# Fitting a minibinder to a CENP-V/GFA domain-containing protein

A surface that mixes hydrocarbon with both kinds of charge poses an awkward problem: a binder must cover the greasy parts without stranding a charge away from water. This site on a CENP-V/GFA domain-containing protein was such a surface, with leucines and prolines lying among arginines and acids.

Target sequence: MHHTNIPPLPLRGGCQCGKIRYTLLARPLVFYLCHCTECQRQTSSAFGESLRFRREDLDVDPGLQCISRESESGKQRQGWFCPDCGVRIWHGTSGSAEINIKAGTLDDTSWLMPAGHIWTSSKQKFMAIGADEISYERQPEDNYAALKQRWQQMTGSDPTVPG

Starting binder, 63 residues: VRYEDLSPENRGLFDAYRATQRGEDPDPKSEAARQRALAKVAARIEKNAGITEEQLREVARQQ

Structure prediction before any mutation:
């Protein structure tokens, strides 16, 4: 199991063109990689970097636009992006207080270490998953409990320990 | 309330508050945006620890 030190708050980031800046006023709830084909398409890459926060923790500049899609359950899946450069900043689902920040938009990405993987049934073959890593073939059935527990272990509970 | 009484997380937030107060934060694009950023950081510290913005200003004066 790897450890990582979350940098001092607030965490800062923004879009590629600089129009939209944000800060995150609390520590992430969990960080994981999603290998589903939706995330692959959205990122034009092998996976999505899902960094979970409460919406109230995000302070973001005005001017993001939203693209919305209805899921099979009838909930709206919302992606918030910069209209000038196209960079997606965060996702949410209607009725949820939790959101996913697109972790690659952080100014400092050097500390990012995922707690595990979801949707590995769609994982690109060149991606290796270690034997000690948590993985789910599809959607986690435990409401992300194992990932959240691993995340707390990886990031420590003692805020006085330096990185 | 003293700076050293803040948790490590709230010290980081306070340091950001003070930098924004001093005009050292490059992100706010206007005085109104700067004041909104100050208010949001102060409100988060109050939520975390029950420390009011007036108490935060006193911490800043004592630094």
């Amino acid at each position: 199991m790897h450890h990582t030190n979350i940098p001092p708050l607030p965490l800062r980031g923004g879009c590629q063109c600089g129009k939209i800046r944000y800060t995150l006023l609390a520590r992430p709830l969990v960080f994981y990689l999603c290998h589903c084909t939706e995330c692959q398409r959205q990122t034009s890459s092998a996976f999505g970097e899902s960094l979970r926060f409460r919406r109230e923790d995000l302070d973001v500049d005005p001017g993001l636009q939203c693209i919305s899609r209805e899921s099979e359950s009838g909930k709206q899946r919302q992606g918030w992006f910069c209209p000038d450069c196209g960079v997606r900043i965060w996702h949410g689902t209607s009725g949820s207080a939790e959101i996913n920040i697109k972790a690659g938009t952080l100014d400092d990405t050097s500390w990012l270490m995922p707690a595990g993987h979801i949707w590995t049934s769609s994982k690109q073959k060149f991606m290796a998953i270690g034997a000690d890593e948590i993985s789910y073939e599809r959607q986690p059935e435990d409401n992300y409990a194992a990932l959240k527990q691993r995340w707390q272990q990886m990031t420590g509970s003692d805020p006085t320990v330096p990185g | 309330v003293r700076y050293e009484d803040l948790s490590p997380e709230n010290r980081g937030l306070f340091d950001a508050y003070r930098a924004t107060q001093r005009g050292e934060d490059p992100d706010p694009k206007s005085e109104a945006a700067r004041q909104r950023a100050l208010a949001k950081v102060a409100a988060r510290i109050e939520k975390n620890a029950g420390i009011t913005e007036e108490q935060l200003r006193e911490v800043a004066r004592q630094q």

The binder's first helix set Glu9, Leu13 and Ala16 against the target's loops. Its connecting loop carried Asp25, Asp27 and Lys29 toward opposite charges, and its second helix presented Lys40, Arg44 and Lys47 to a run of target acids.

All structures and outcomes here were computed predictions, not measurements. Each mutant was made from the running best, initially the starting binder, and compared with it.

## L13I

With L13I, the binder was predicted to fall far short of the running best. Leu13 had nestled against the target's Leu9, Pro10 and Leu25, with a backbone hydrogen bond to Leu9, whereas the mutant could not be placed reliably. Isoleucine is just as greasy but branches nearer the backbone, so shape probably mattered.

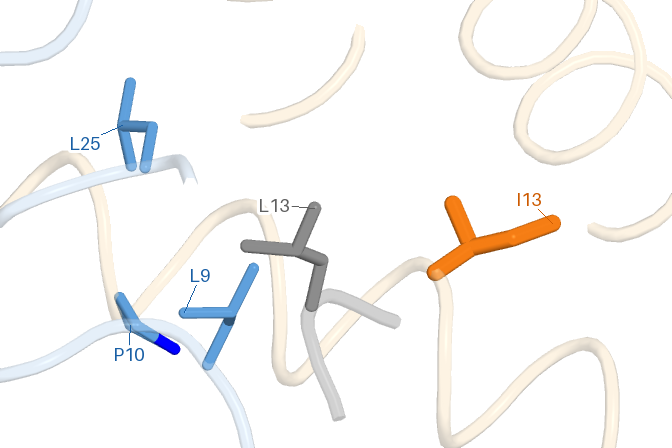
L13I laid onto the earlier pose by target Leu9, Pro10 and Leu25, with the old side chain gray, the new one orange and target residues blue. Each close-up shows one of several predicted models, with close polar atoms joined by dashes; the text follows the consensus of the predictions, so the two can differ.

## E9A and D27P

Applied together, E9A and D27P disfavored predicted binding. Glu9 had touched target Leu9 and formed a salt bridge with Arg27, while the binder's Asp27 had paired with target Arg12 and Arg21. No dependable pose emerged. Losing either acid could have been responsible, as could proline's constraint on the loop.

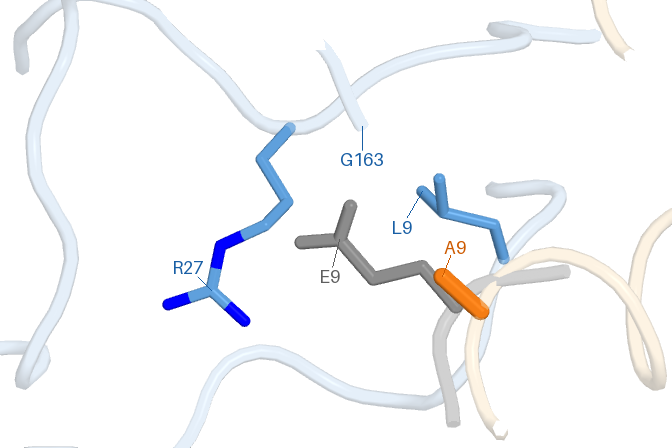
E9A with target Leu9, Arg27 and Gly163.

## K29I

The computed verdict on K29I was destabilizing for binding. Lys29, in the binder's loop, had formed a salt bridge with target Asp61. The mutant's position was uncertain, but isoleucine has no charge to offer an aspartate, a plausible reason for the decline.

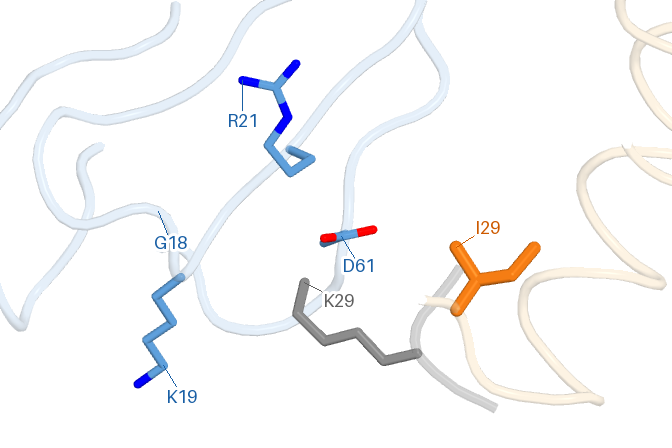
K29I with target Gly18, Lys19, Arg21 and Asp61.

## E9R and K47R

Assessed as a pair, E9R and K47R left the modelled binder far behind the running best. Glu9 had paired with target Arg27, and Lys47 with target Glu56; the new contacts could not be established. K47R preserved a charge while E9R reversed one, making the latter the likelier culprit, though neither was tested alone.

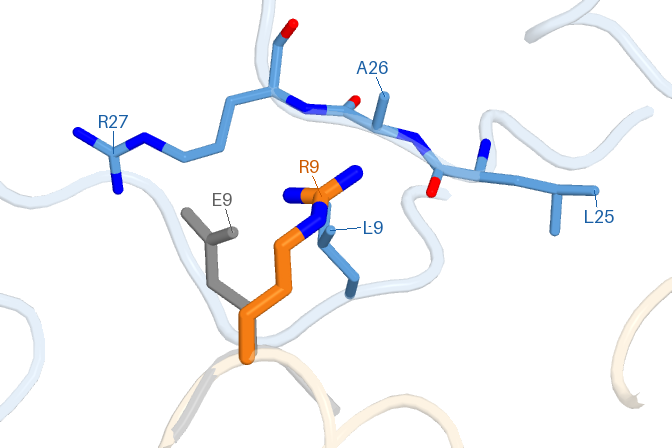
E9R superimposed on the earlier pose, with target Leu9, Leu25, Ala26 and Arg27.

## K29D

Introduced into the running best, K29D strongly disfavored predicted binding and left no trustworthy pose. It put an acid where the binder's lysine had met target Asp61. Isoleucine had merely removed that attraction, whereas aspartate could turn it into repulsion, which would fit the larger loss.

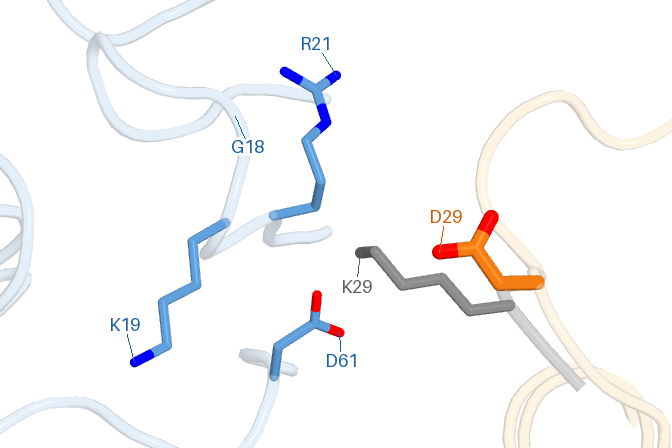
K29D with target Gly18, Lys19, Arg21 and Asp61.

## L13Y

For L13Y, the prediction was severe destabilization of binding. Leucine's seat among target Leu9, Pro10 and Leu25 gave way to an undetermined arrangement. Tyrosine's long, flat side chain may have been too bulky, and together with L13I this suggested a spot closely matched to leucine.

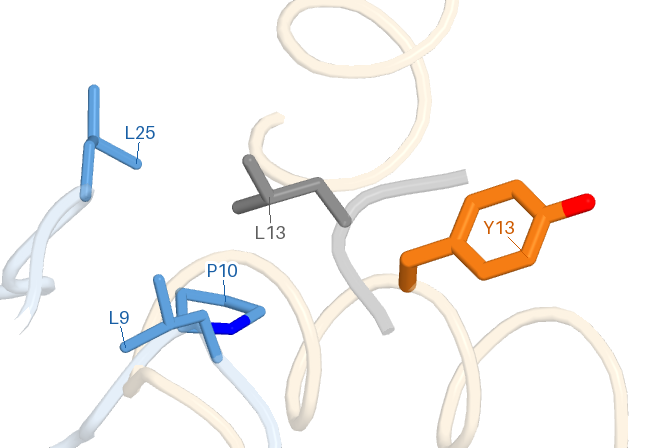
L13Y overlaid on the earlier pose, with target Leu9, Pro10 and Leu25.

## D27Y and K40Y

The mutant carrying D27Y and K40Y was predicted to underperform the running best by a wide margin. Asp27 had bridged to target Arg12 and Arg21, and Lys40 to target Asp59. Neutral tyrosines could not replace those ionic pairs, though without a credible pose or single substitutions the blame could not be divided.

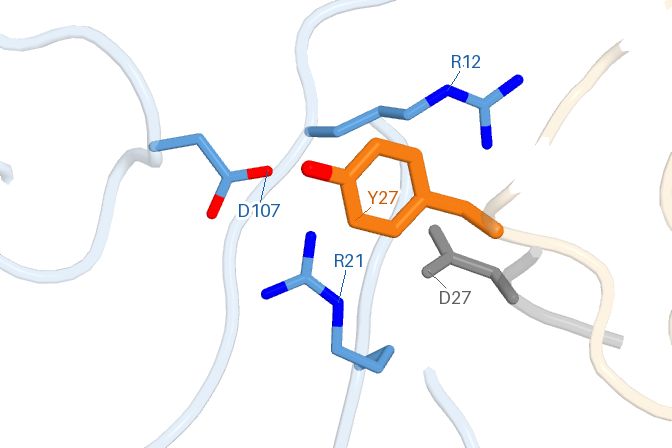
D27Y with target Arg12, Arg21 and Asp107.

## A16V and R44A

Together, A16V and R44A weighed heavily against modelled binding, and the binder's placement became unclear. Ala16 had rested on target Pro10. Arg44 had lain against target Leu25, hydrogen-bonded to the backbone of Glu56 and paired with Asp57. Alanine could hardly fill those roles, but valine, a poorer helix former, may also have contributed.

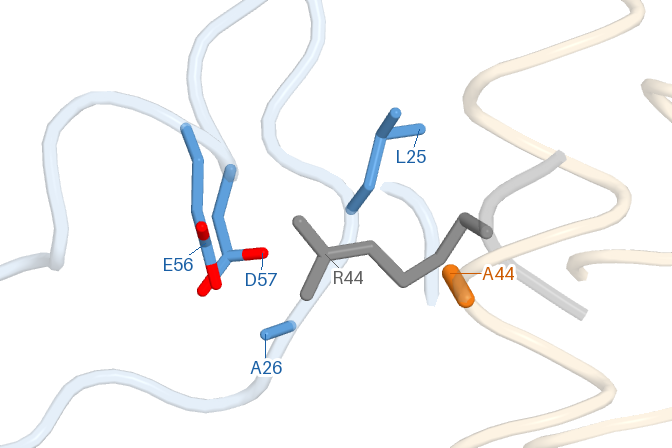
R44A with target Leu25, Ala26, Glu56 and Asp57.

## P8L and D27K

The verdict on P8L with D27K was weaker predicted binding, with no settled pose. The binder's Pro8 had made no lasting contact, while Asp27 had engaged target Arg12 and Arg21. A lysine facing arginines offered the simplest explanation, although an effect of P8L on the first helix remained possible.

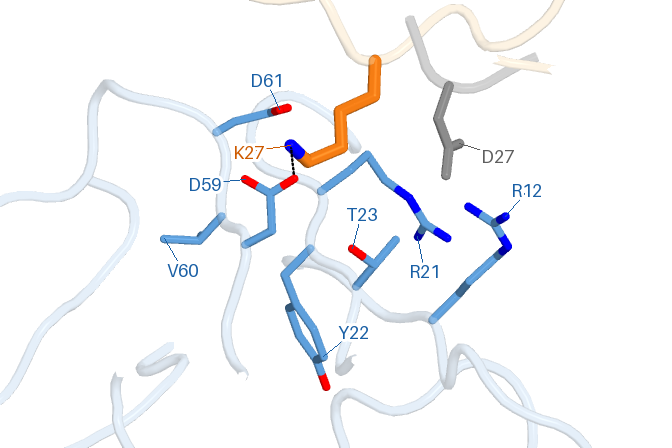
D27K with target residues including Arg12, Arg21, Asp59 and Asp61.

## A37M

With A37M, the binder outperformed the running best in the prediction, and the substitution was carried forward. Ala37, on the second helix, had made no consistent contact, but methionine reached target Thr23. Its long, flexible side chain probably filled empty space against that strand.

Nearby, target Asp61 exchanged the binder's Lys29 for Arg36 as its salt-bridge partner, so the Lys29 pairing was evidently dispensable in this setting. The binder's Asp27 also lost its close packing with target Arg21 and came near the like-charged Asp107.

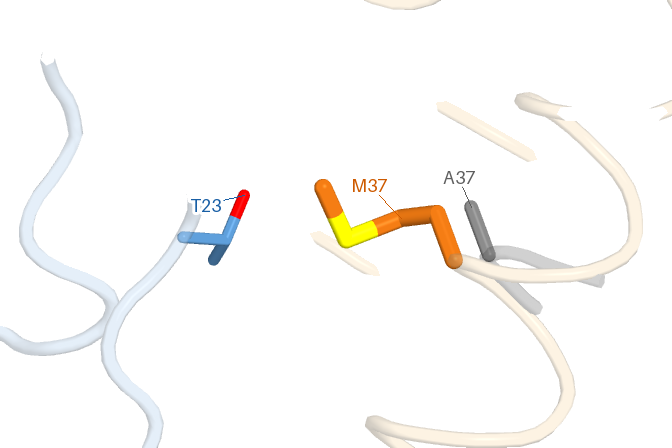
A37M with target Thr23.

## E9R and D27G

Applied to the new running best, E9R and D27G sharply disfavored computed binding. They removed the acids that had paired with target Arg27 and with Arg12 and Arg21, and no reliable complex resulted. Charge reversal at binder position 9 was again a suspect, alongside the lost aspartate and a loop loosened by glycine.

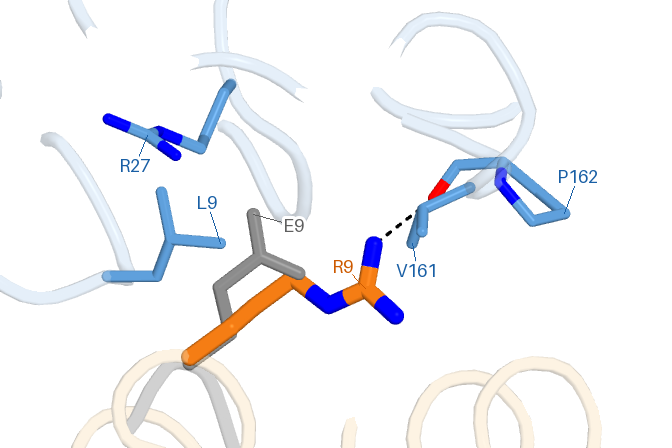
E9R with target Leu9, Arg27, Val161 and Pro162.

## A16L

A16L was judged stabilizing for predicted binding and joined A37M in the running best. Like alanine, leucine leaned on target Pro10, presumably covering more of its nonpolar ring, while the binder's Leu13 drew away from that proline.

On the second helix, Met37 gained contact with target Asp59, and Lys40 hydrogen-bonded to the backbone of target Leu58 while approaching the positive Arg55. The binder's Asp27 no longer sat near target Asp107, and Arg36 lost its bridge to Asp61. The benefit may therefore have come partly from a broader resettling.

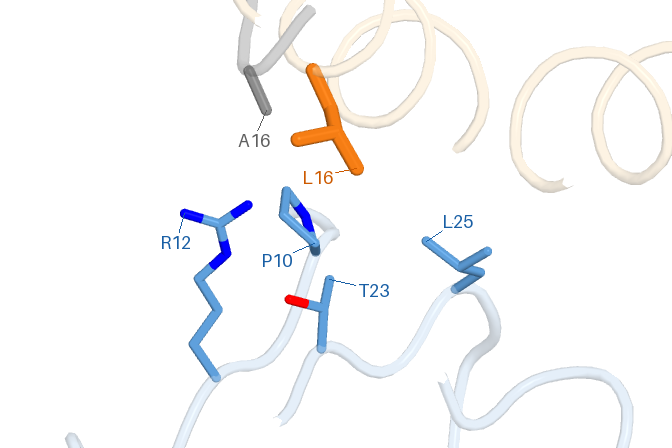
A16L with target Pro10, Arg12, Thr23 and Leu25.

## V41D

When V41D was assessed, the modelled binder fared far worse than the running best. Val41, on the second helix, had pressed against target Leu25; the mutant found no convincing position. Burying a carboxylate beside leucine would strip away its water without supplying a partner, a likely source of the penalty.

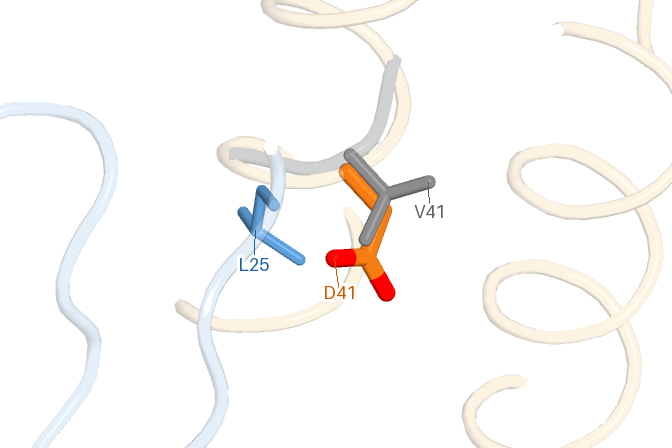
V41D placed on the earlier pose beside target Leu25.

## E9Y and R44L

Combining E9Y and R44L greatly disfavored predicted binding and left the pose unresolved. Glu9 had met target Leu9 and Arg27, and Arg44 had met target Leu25 and Asp57. Each had supplied both packing and a salt bridge. The replacements could offer bulk but no charge, which seemed insufficient at one or both positions.

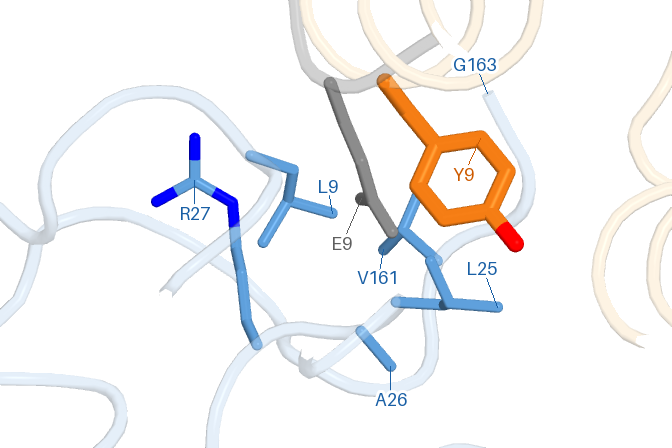
E9Y laid onto the earlier pose, with target residues including Leu9, Leu25 and Arg27.

## V41M

The computed verdict on V41M was strongly destabilizing for binding. Valine had touched target Leu25, but methionine's contacts could not be assigned with confidence. Since a longer hydrophobic residue also fared badly, as aspartate had, binder position 41 appeared to need compactness as well as nonpolar character.

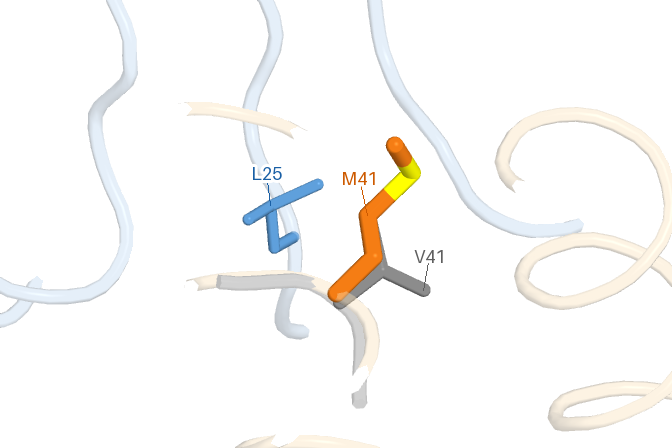
V41M with target Leu25.

## A33Q and R36K

The mutant with A33Q and R36K was predicted to beat the running best, and both substitutions were kept. Ala33 had lacked a regular partner, whereas glutamine hydrogen-bonded to target Asp61. Arg36, by then paired with target Asp59, became a lysine that only grazed it. Elsewhere, the binder's Lys29 neared target Arg12, and Arg44 lost its packing against Asp57. The new hydrogen bond was a plausible source of the gain, but the substitutions were not separated.

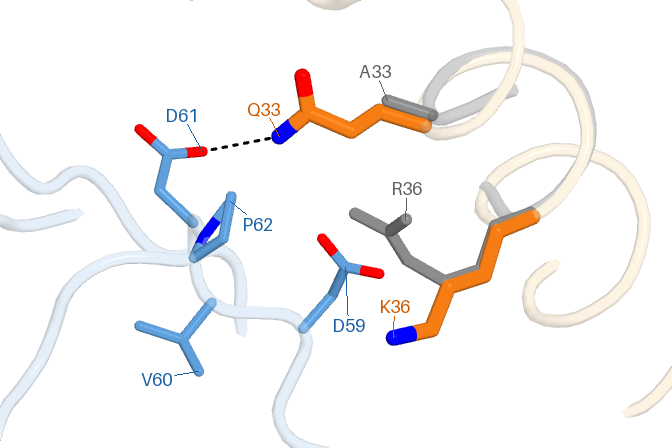
R36K and A33Q with target Asp59, Val60, Asp61 and Pro62.

## K40H

Applied to the running best, K40H was roughly neutral for predicted binding and was not retained. Histidine preserved lysine's contact with target Leu25 and Asp59, replaced the Asp59 salt bridge with a hydrogen bond, and bonded to the backbone of Glu56 instead of Leu58. The like-charge encounter with target Arg55 disappeared, and the binder's Lys36 gained a bridge to Asp59. Gains and losses apparently cancelled.

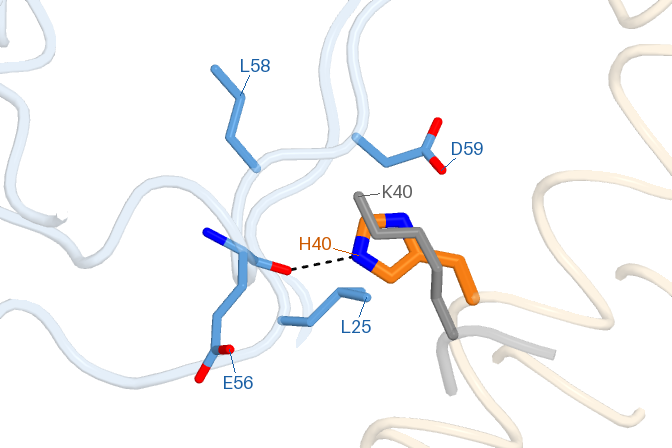
K40H with target Leu25, Glu56, Leu58 and Asp59.

## Q33E

Q33E came out as destabilizing for modelled binding. Gln33's hydrogen bond to target Asp61 gave way to neighboring negative charges. Glutamate has nearly glutamine's shape but lacks its hydrogen-donating amide, so chemistry rather than size probably explained the loss.

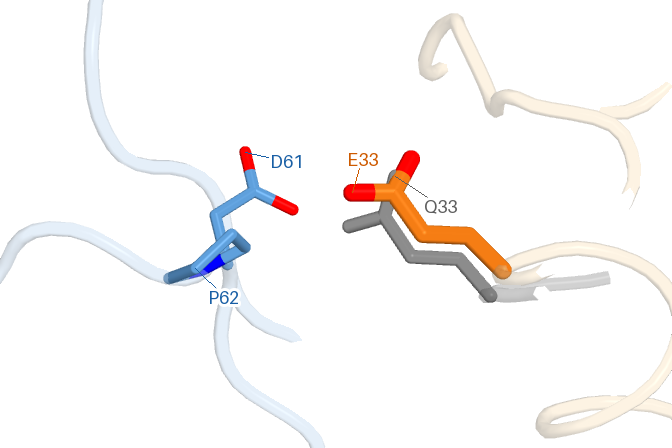
Q33E with target Asp61 and Pro62.

## The best design: A16L, A33Q, R36K and A37M

The design carrying these substitutions ranked far above the start in predicted binding, and its interface was modelled with confidence.

Final sequence: VRYEDLSPENRGLFDLYRATQRGEDPDPKSEAQRQKMLAKVAARIEKNAGITEEQLREVARQQ

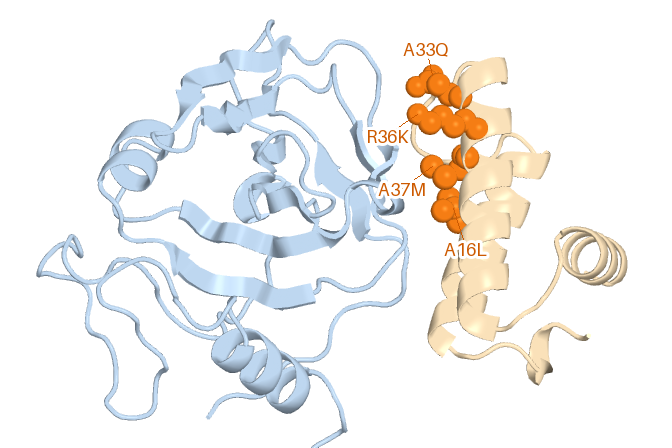
The whole final complex, with the target pale blue, the binder pale orange and the side chains changed by A16L, A33Q, R36K and A37M as orange spheres.

## What this target wanted from a binder

The predictions favored a closely fitted nonpolar center: binder Leu13 against target Leu9 and Leu25, and compact Val41 against Leu25. Neither tolerated the replacements tried, even hydrophobic ones. Extra bulk helped where alanine had apparently left room, with Leu16 over target Pro10 and Met37 against Thr23 and Asp59.

Around that center, they favored complementary charges. The binder's Asp25 and Asp27 faced target Arg12, with Asp27 also reaching Arg21, while Lys40, Arg44 and Lys47 met target Asp59, Asp57 and Glu56. Every mutant that replaced Glu9, Asp27 or Arg44 fared worse, although each carried a second substitution, and Glu9 retained only its contact with target Leu9 in the final model. Histidine served about as well as lysine at position 40, and target Asp61 was suited by a hydrogen-bond donor such as Gln33.

The changes to avoid, by these predictions, were reshaping Leu13 or Val41, pushing an acid against target Leu25, removing the acids that faced the target's arginines, and setting a negative charge beside target Asp61.